The target is a HEPN domain-containing protein from Chloroflexota: MQEITGEWVDKAESDFAAAHRLMRRREDEPPLVDAVCFHSQQCVEKYLKAFLQEHNVRFEYKHPLEPLLGQCLSLDASFEELRQDVVGLEGYAVAVRYPGAKVTDEMAERALAAAVRVRAFIHAKLGLDQPSTPKGA

The starting binder is a nanobody, numbered sequentially along its chain: EVQLVESGGGLVQAGGSLRLSCVASGIDVSEAFLAWYRQPPGNERDWVATILFFIRLYADSVKGRFTVSRDNAKNTLYLQMNSLEPEDTATYYCWDDENKIWGQGTLVTVSS

Here is the predicted structure of the unmutated complex.
């Protein structure tokens, strides 16, 4: 794995950690659902970029998920399995932009679940799914 | 210090059931990002199930047969395995994704 690809993975992991911590319920406080959705979307964006970077595919620095997924699909058709997660995450970003739109606990749960699935999928594509465990030991 | 200790493995006939336990210390199971993996003999470690808050994800090969759950009072993660098949034979590990810690594993053998 290229060093620059690893930098994208590190940034994506920071967003995942943020989403995870922000989803934790403090005793009588609800989770910060807008921020969970935001960091979940950022995590997915950076993982898609990590995959493109490892395959030396140029991508726009701007943050639309669907064009990034389109580029991944041209390299590997199995990325079709991520389409619903990507569409859902992009919908949350649109909803947050309009007055009166409210991010719910259910939307935050779906966003985090999408991040978990995309993260696991791209870890497998990058060979990261078994960190520090020796084979055959 | 985060520690994960699996138990509940053993020999079971095809069609049978087992419940595996993973007792955690140094973390709070109610909020942890935890998973079950398995390593069939002579093979690499495969993902089985994930639990994070209300999120439960399963590998296609176990969906509908295996259930991940936890008991927060005992700080314990469970894997309920039903309708076991010989292909489920493996050493089962729990994994703490945040701290990058494996348990030591528990062997499940499913005989035909």
């Amino acid at each position: 794995m290229q060093e620059i690809t690893g930098e994208w993975v590190d940034k994506a992991e920071s967003d995942f950690a943020a989403a995870h911590r922000l989803m934790r319920r403090r005793e009588d406080e609800p989770p910060l659902v807008d921020a969970v959705c935001f960091h979940s979307q950022q995590c997915v964006e950076k993982y898609l970029k990590a995959f493109l970077q490892e395959h030396n595919v140029r991508f726009e620095y701007k943050h639309p998920l669907e064009p990034l997924l389109g580029q991944c699909l041209s390299l590997d058709a199995s990325f079709e399995e991520l389409r619903q997660d990507v569409v859902g995450l992009e919908g949350y970003a649109v909803a947050v932009r309009y007055p009166g739109a409210k991010v719910t606990d259910e939307m935050a749960e779906r966003a985090l679940a999408a991040a978990v699935r995309v993260r696991a999928f791209i870890h497998a594509k990058l060979g990261l799914d078994q960190p520090s465990t020796p084979k055959g030991a | 210090e985060v520690q994960l200790v699996e138990s509940g493995g053993g020999l079971v006939q095809a069609g049978g059931s087992l419940r595996l336990s993973c007792v955690a210390s140094g973390i709070d199971v109610s909020e942890a990002f935890l998973a079950w993996y398995r390593q069939p003999p002579g093979n690499e470690r495969d993902w089985v199930a994930t639990i994070l808050f209300f999120i439960r994800l399963y590998a296609d090969s176990v969906k509908g047969r295996f259930t991940v759950s936890r008991d927060n009072a005992k700080n314990t993660l469970y894997l309920q395995m039903n309708s076991l098949e010989p292909e489920d034979t493996a050493t089962y590990y729990c994994w703490d994704d945040e701290n990058k810690i494996w348990g030591q594993g528990t062997l499940v053998t499913v005989s035909s």

The site is a helical surface with a hydrophobic patch, including target Phe16, Met23, Leu112, Ala113 and Val116, bordered by His20 and by Arg24, Arg117 and Arg119. The nanobody starts with CDR2 across the patch, CDR1 beside target His20, and the acidic residues of CDR3 paired with arginines. All structures and binding effects here are computed rather than measured.

The first mutant applies Glu31Tyr and Leu52Tyr to the starting design, and is predicted to disfavor binding strongly. Binder Glu31 had rested against target Arg24, and Leu52 against target His20 and Leu112. With the tyrosines there is no reliable placement of the nanobody. Their bulk may be too much, and an acid is also lost beside an arginine. The start remains the working design.

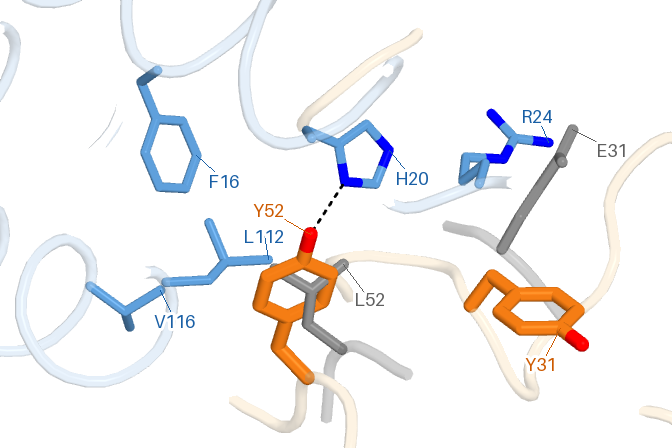
Leu52Tyr and Glu31Tyr, with old side chains in gray, new ones in orange, and target Phe16, His20, Arg24, Leu112 and Val116 in blue. Only one of the repeated predictions is pictured each time, with dashes for its possible hydrogen bonds; only those that persist from model to model count as bonds in the text.

Under Glu31Asp and Phe33Asn, predicted affinity goes up. Binder Asp31 keeps the backbone hydrogen bond to target His20 and adds a backbone hydrogen bond and a salt bridge to Arg24. Binder Asn33 gives up the phenylalanine's packing on target Phe16 and Val116 and only grazes the surface. The shorter acid seems to place its charge better, though either swap could be responsible. Both enter the working design.

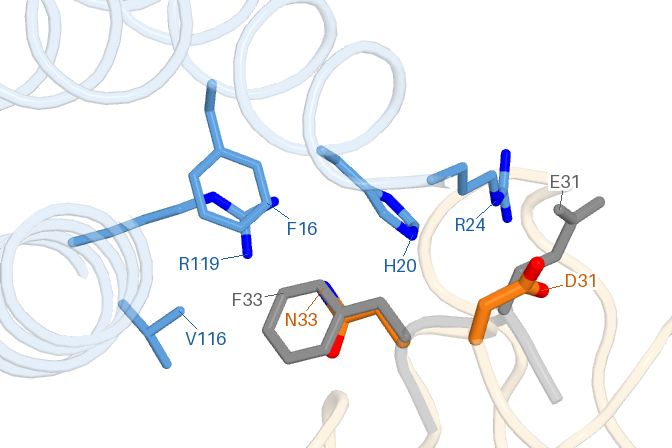
Glu31Asp and Phe33Asn beside target Phe16, His20, Arg24, Val116 and Arg119.

Carrying Phe53Leu and Ile55Val, the nanobody is expected to bind much more weakly than the working design. Binder Phe53 had spanned target His20, Met23, Arg24 and Leu112, while Ile55 covered target Leu112, Ala113 and Val116. The mutant has no dependable pose. Leucine may be unable to replace the broad face of the ring, but the two swaps cannot be separated.

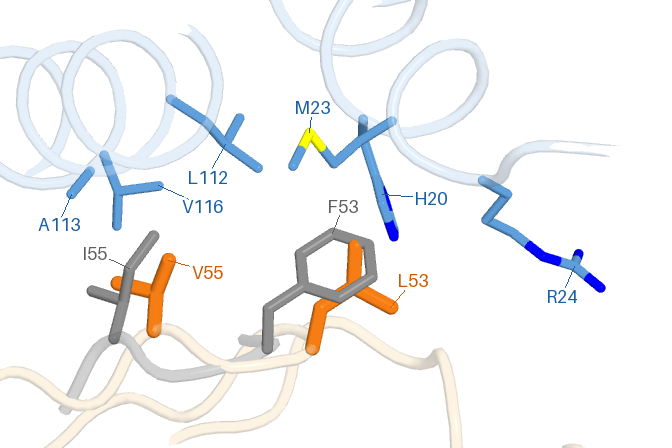
Phe53Leu and Ile55Val with target His20, Met23, Arg24, Leu112, Ala113 and Val116.

The pair Asp31Glu and Ile55Val is predicted to be very detrimental relative to the working design. Binder Glu31 reaches the backbone of target Arg25 but loses the salt bridge and backbone hydrogen bond to Arg24. Binder Val55 keeps target Ala113 and Val116 and lets go of Leu112. I suspect the lost salt bridge, since an extra methylene can carry a carboxylate past its partner, but neither swap is tested alone.

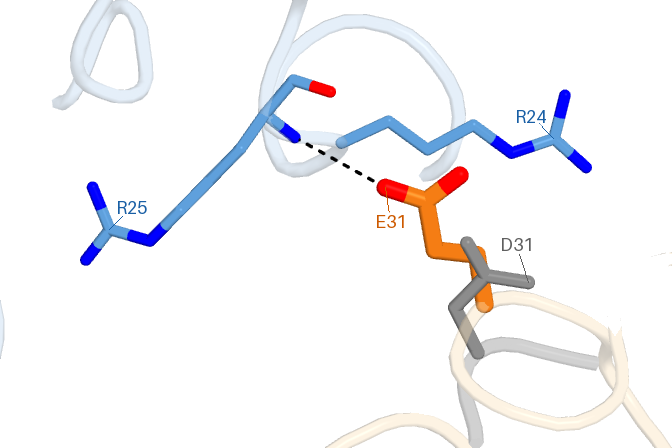
Asp31Glu next to target Arg24 and Arg25.

Asp31His with Leu52Phe greatly weakens modelled binding. The complex is too uncertain to read new contacts from. Histidine cannot supply the negative charge that paired with target Arg24, and phenylalanine may crowd the space against target His20 and Leu112 where the leucine sat.

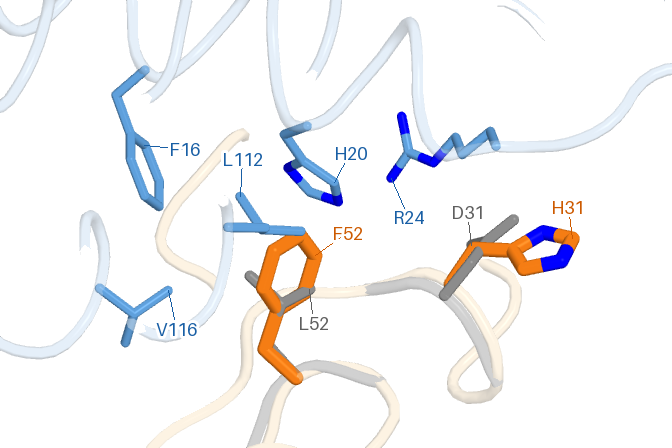
Leu52Phe and Asp31His, laid onto the earlier pose, with target Phe16, His20, Arg24, Leu112 and Val116.

Glu98Asp and Ile101Val, applied together, yield a much looser binder in the prediction. Binder Glu98 had formed salt bridges with target Arg21 and Arg24, whereas Asp98 makes a hydrogen bond to target His20 instead. Binder position 101 has no lasting contact either way, and framework Glu44 loses its packing on target Gln130. The acid at 98 probably needs its length to reach the arginines.

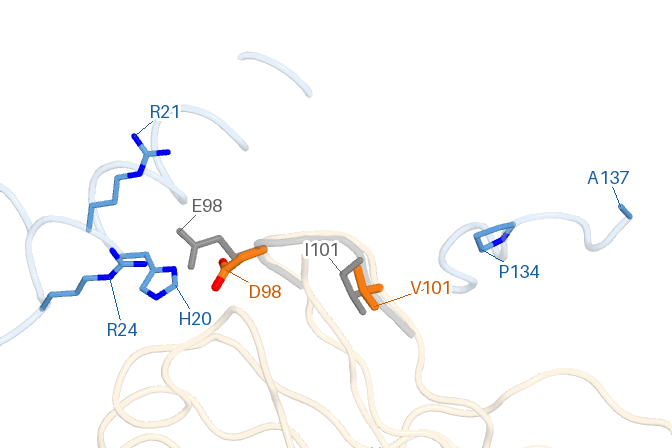
Glu98Asp and Ile101Val with target His20, Arg21, Arg24, Pro134 and Ala137.

Applied to the working design, Phe53His and Glu98Ala are computed to disfavor binding heavily. No convincing bound arrangement emerges. Histidine offers a smaller, more polar ring where the phenylalanine lay against target Met23 and Leu112, and alanine cannot pair with target Arg21 and Arg24. Either loss could matter.

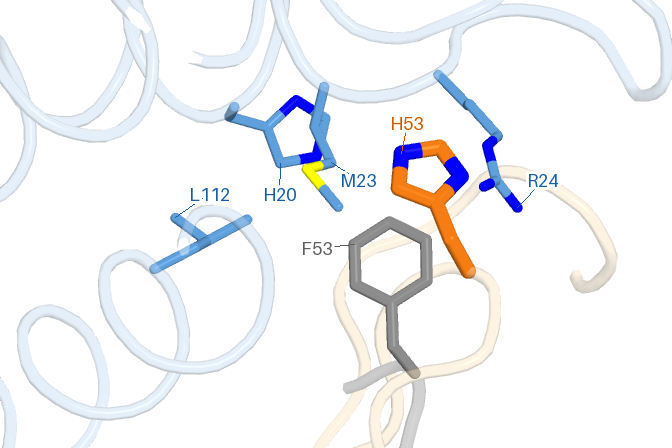
Phe53His among target His20, Met23, Arg24 and Leu112.

Under Asp31Pro and Asn33Ser, expected affinity falls sharply, and the nanobody cannot be placed with confidence. Binder Asn33 had only brushed target Phe16, His20 and Arg119, so the proline is the likelier cause. It removes the charge facing target Arg24 and restricts a stretch of backbone that was hydrogen bonded to the target.

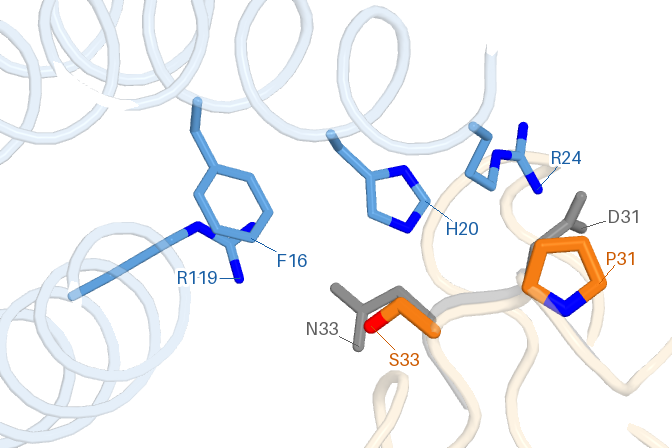
Asp31Pro and Asn33Ser near target Phe16, His20, Arg24 and Arg119.

With Asp31Phe and Glu98His, the mutant is predicted to be a far weaker binder than the working design. Both of the original acids formed salt bridges with target Arg24, and neither replacement is negative. Without a trustworthy pose I can only infer that rings are poor substitutes for that charge pairing.

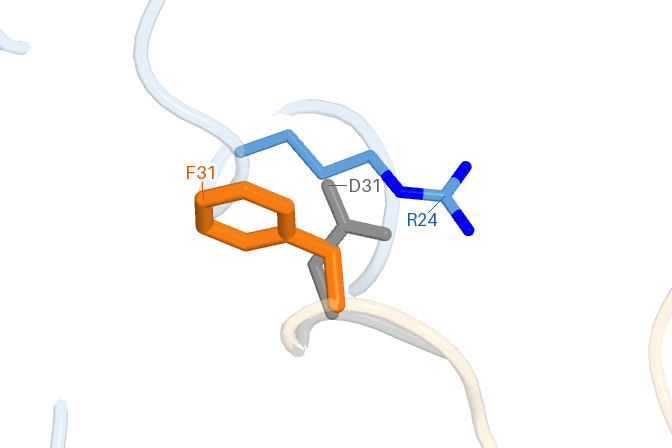
Asp31Phe, laid onto the earlier pose, beside target Arg24.

Ala32Glu with Phe53Val is expected to be highly detrimental to binding, and leaves the docking unresolved. Binder Ala32 had sat just within reach of target His20 and Arg24. An acid there might seem to suit the arginine, but there may be no room for it, and valine at 53 would cover much less of the target than the ring did.

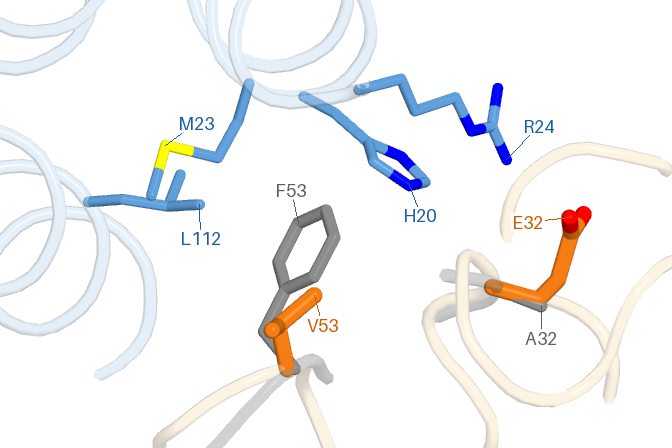
Phe53Val and Ala32Glu, laid onto the earlier pose, with target His20, Met23, Arg24 and Leu112.

Asp31Gln and Ile55Met together weaken predicted binding severely, again with no reliable structure to inspect. Glutamine can hydrogen bond but has no charge for target Arg24. Methionine is longer and more flexible than isoleucine, and may sit badly on target Leu112, Ala113 and Val116.

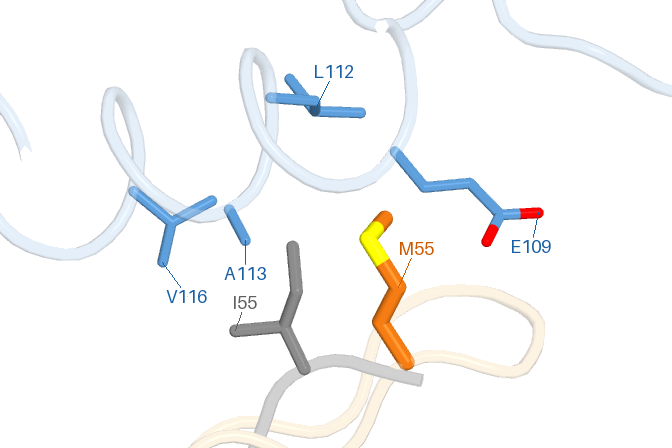
Ile55Met against target Glu109, Leu112, Ala113 and Val116.

Ile55Arg and Glu98Asp yield what is modelled as a far looser binder, with no well-defined pose. The arginine puts a long, positive side chain where isoleucine met a hydrophobic patch, on a face already rich in arginines. The shorter acid at binder position 98 may again fall short of target Arg21 and Arg24.

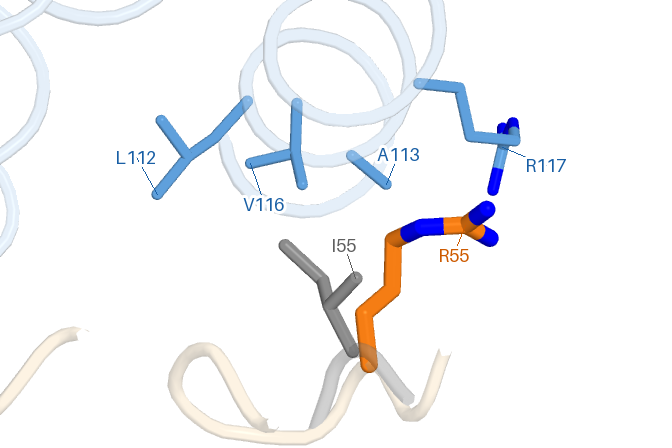
Ile55Arg, laid onto the earlier pose, with target Leu112, Ala113, Val116 and Arg117.

Applied to the working design, Leu57Ile and Lys100Arg are predicted to favor binding. Binder Ile57 lies on target Val116 and Arg117 just as the leucine did. Binder Lys100 had been close to the like charge of target Arg119, whereas Arg100 lightly touches target Pro131, Ser132 and Pro134. Relief of that repulsion is a plausible reason, although a better fit at 57 could contribute. Both swaps are kept.

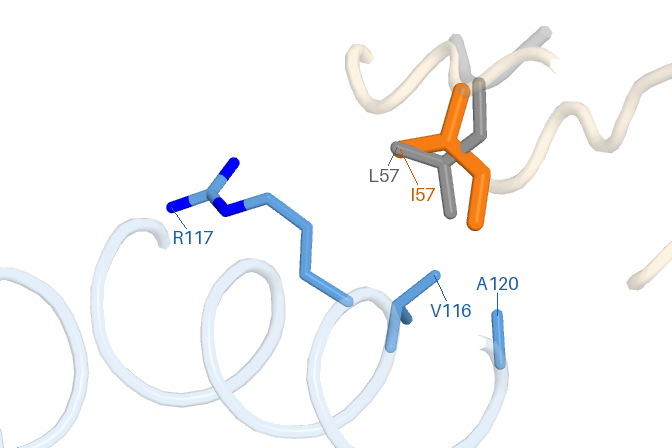
Leu57Ile with target Val116, Arg117 and Ala120.

Under Ile55Val and Ile57Val, computed affinity rises, and the nanobody shifts on the target. Binder Val55 trades target Val116 for Glu109, and Val57 trades target Arg117 for Ala113. In the framework, Tyr37 moves from target Pro131 to Asp129, Arg45 picks up target Pro131, and Trp47 meets target Ala120. Binder Phe53 loses target Leu112, and Trp95 loses target Pro131.

Ile55Val appeared in two much poorer mutants, so either its partners did the damage there or its effect depends on context. Trimming both side chains may let the nanobody settle differently against the helix. The working design takes both valines.

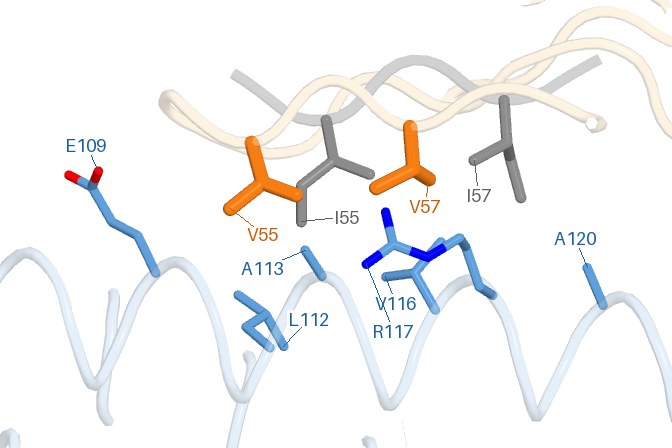
Ile55Val and Ile57Val along target Glu109, Leu112, Ala113, Val116, Arg117 and Ala120.

Carrying Asp31Tyr and Asp97Gly, the nanobody is expected to bind far more weakly than the working design. Binder Tyr31 still leans on target Arg24, but loses the salt bridge and the backbone hydrogen bond to target His20. Binder Gly97 escapes the like charge of target Glu13, yet exchanges a salt bridge with target Arg119 for a backbone hydrogen bond. Packing also rearranges around CDR2, but the lost charge pairs are the simplest explanation.

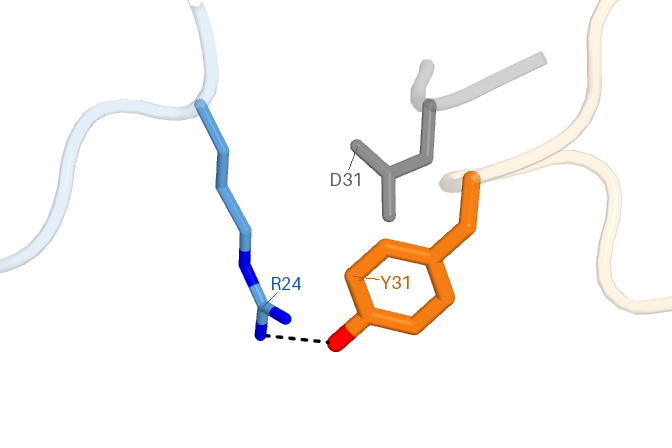
Asp31Tyr beside target Arg24.

Ser30Glu with Leu52Ile is predicted to be beneficial relative to the working design. Binder Ile52 keeps target His20 and exchanges Leu112 for Phe16, while binder Val55 also comes off target Leu112. Branching nearer the backbone may suit this spot. Binder position 30 has no persistent contact before or after, so the contacts do not explain any share it has in the gain. Both swaps are carried forward.

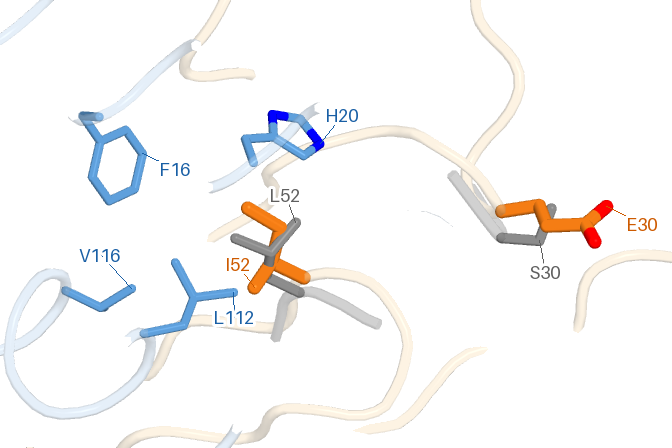
Leu52Ile and Ser30Glu with target Phe16, His20, Leu112 and Val116.

That mutant is the best design overall, predicted to bind far better than the start: EVQLVESGGGLVQAGGSLRLSCVASGIDVEDANLAWYRQPPGNERDWVATIIFFVRVYADSVKGRFTVSRDNAKNTLYLQMNSLEPEDTATYYCWDDENRIWGQGTLVTVSS

It differs from the starting nanobody by Ser30Glu, Glu31Asp, Phe33Asn, Leu52Ile, Ile55Val, Leu57Val and Lys100Arg, and its interface is modelled with confidence.

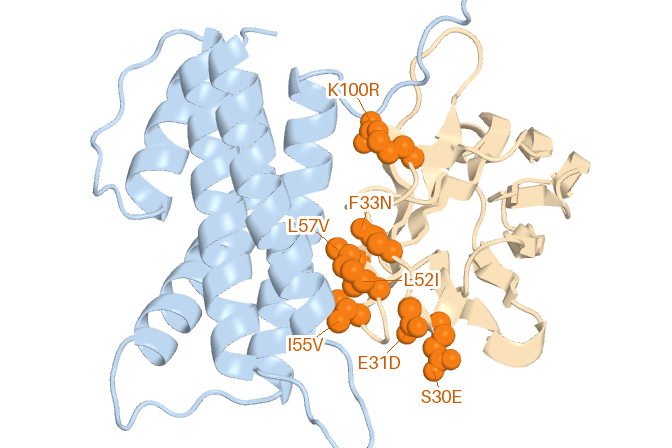
The whole final complex, with the target in pale blue, the binder in pale orange, and side chains that differ from the start as orange spheres.

What the predictions favor on this target is a compact hydrophobic CDR2 flanked by acids of suitable length, though the swaps all came in pairs and each single preference is an inference. In the binder, Phe53 supplies a broad ring for target His20, Met23 and Arg24. Around it, branched aliphatic side chains do best: Ile52 against target Phe16 and His20, and valines together at 55 and 57 along the helix bearing target Ala113 and Val116. Framework Tyr37, Glu44 and Arg45 extend the interface onto the target loop from Asp129 to Pro131, and framework Trp47 covers target Arg117 and Ala120.

For the target's arginines, the predictions favor a short aspartate at binder position 31 to pair with Arg24, another at 97 to pair with Arg119, and keeping the longer glutamate at 98, although its salt bridges are not among the final contacts. Binder position 33 does not need a ring, and a positive charge at 100 seems best kept away from target Arg119. The things to avoid are removing or resizing those acids, putting an aromatic ring at 52, replacing the phenylalanine at 53 with something smaller or more polar, and placing a long or charged side chain at 55.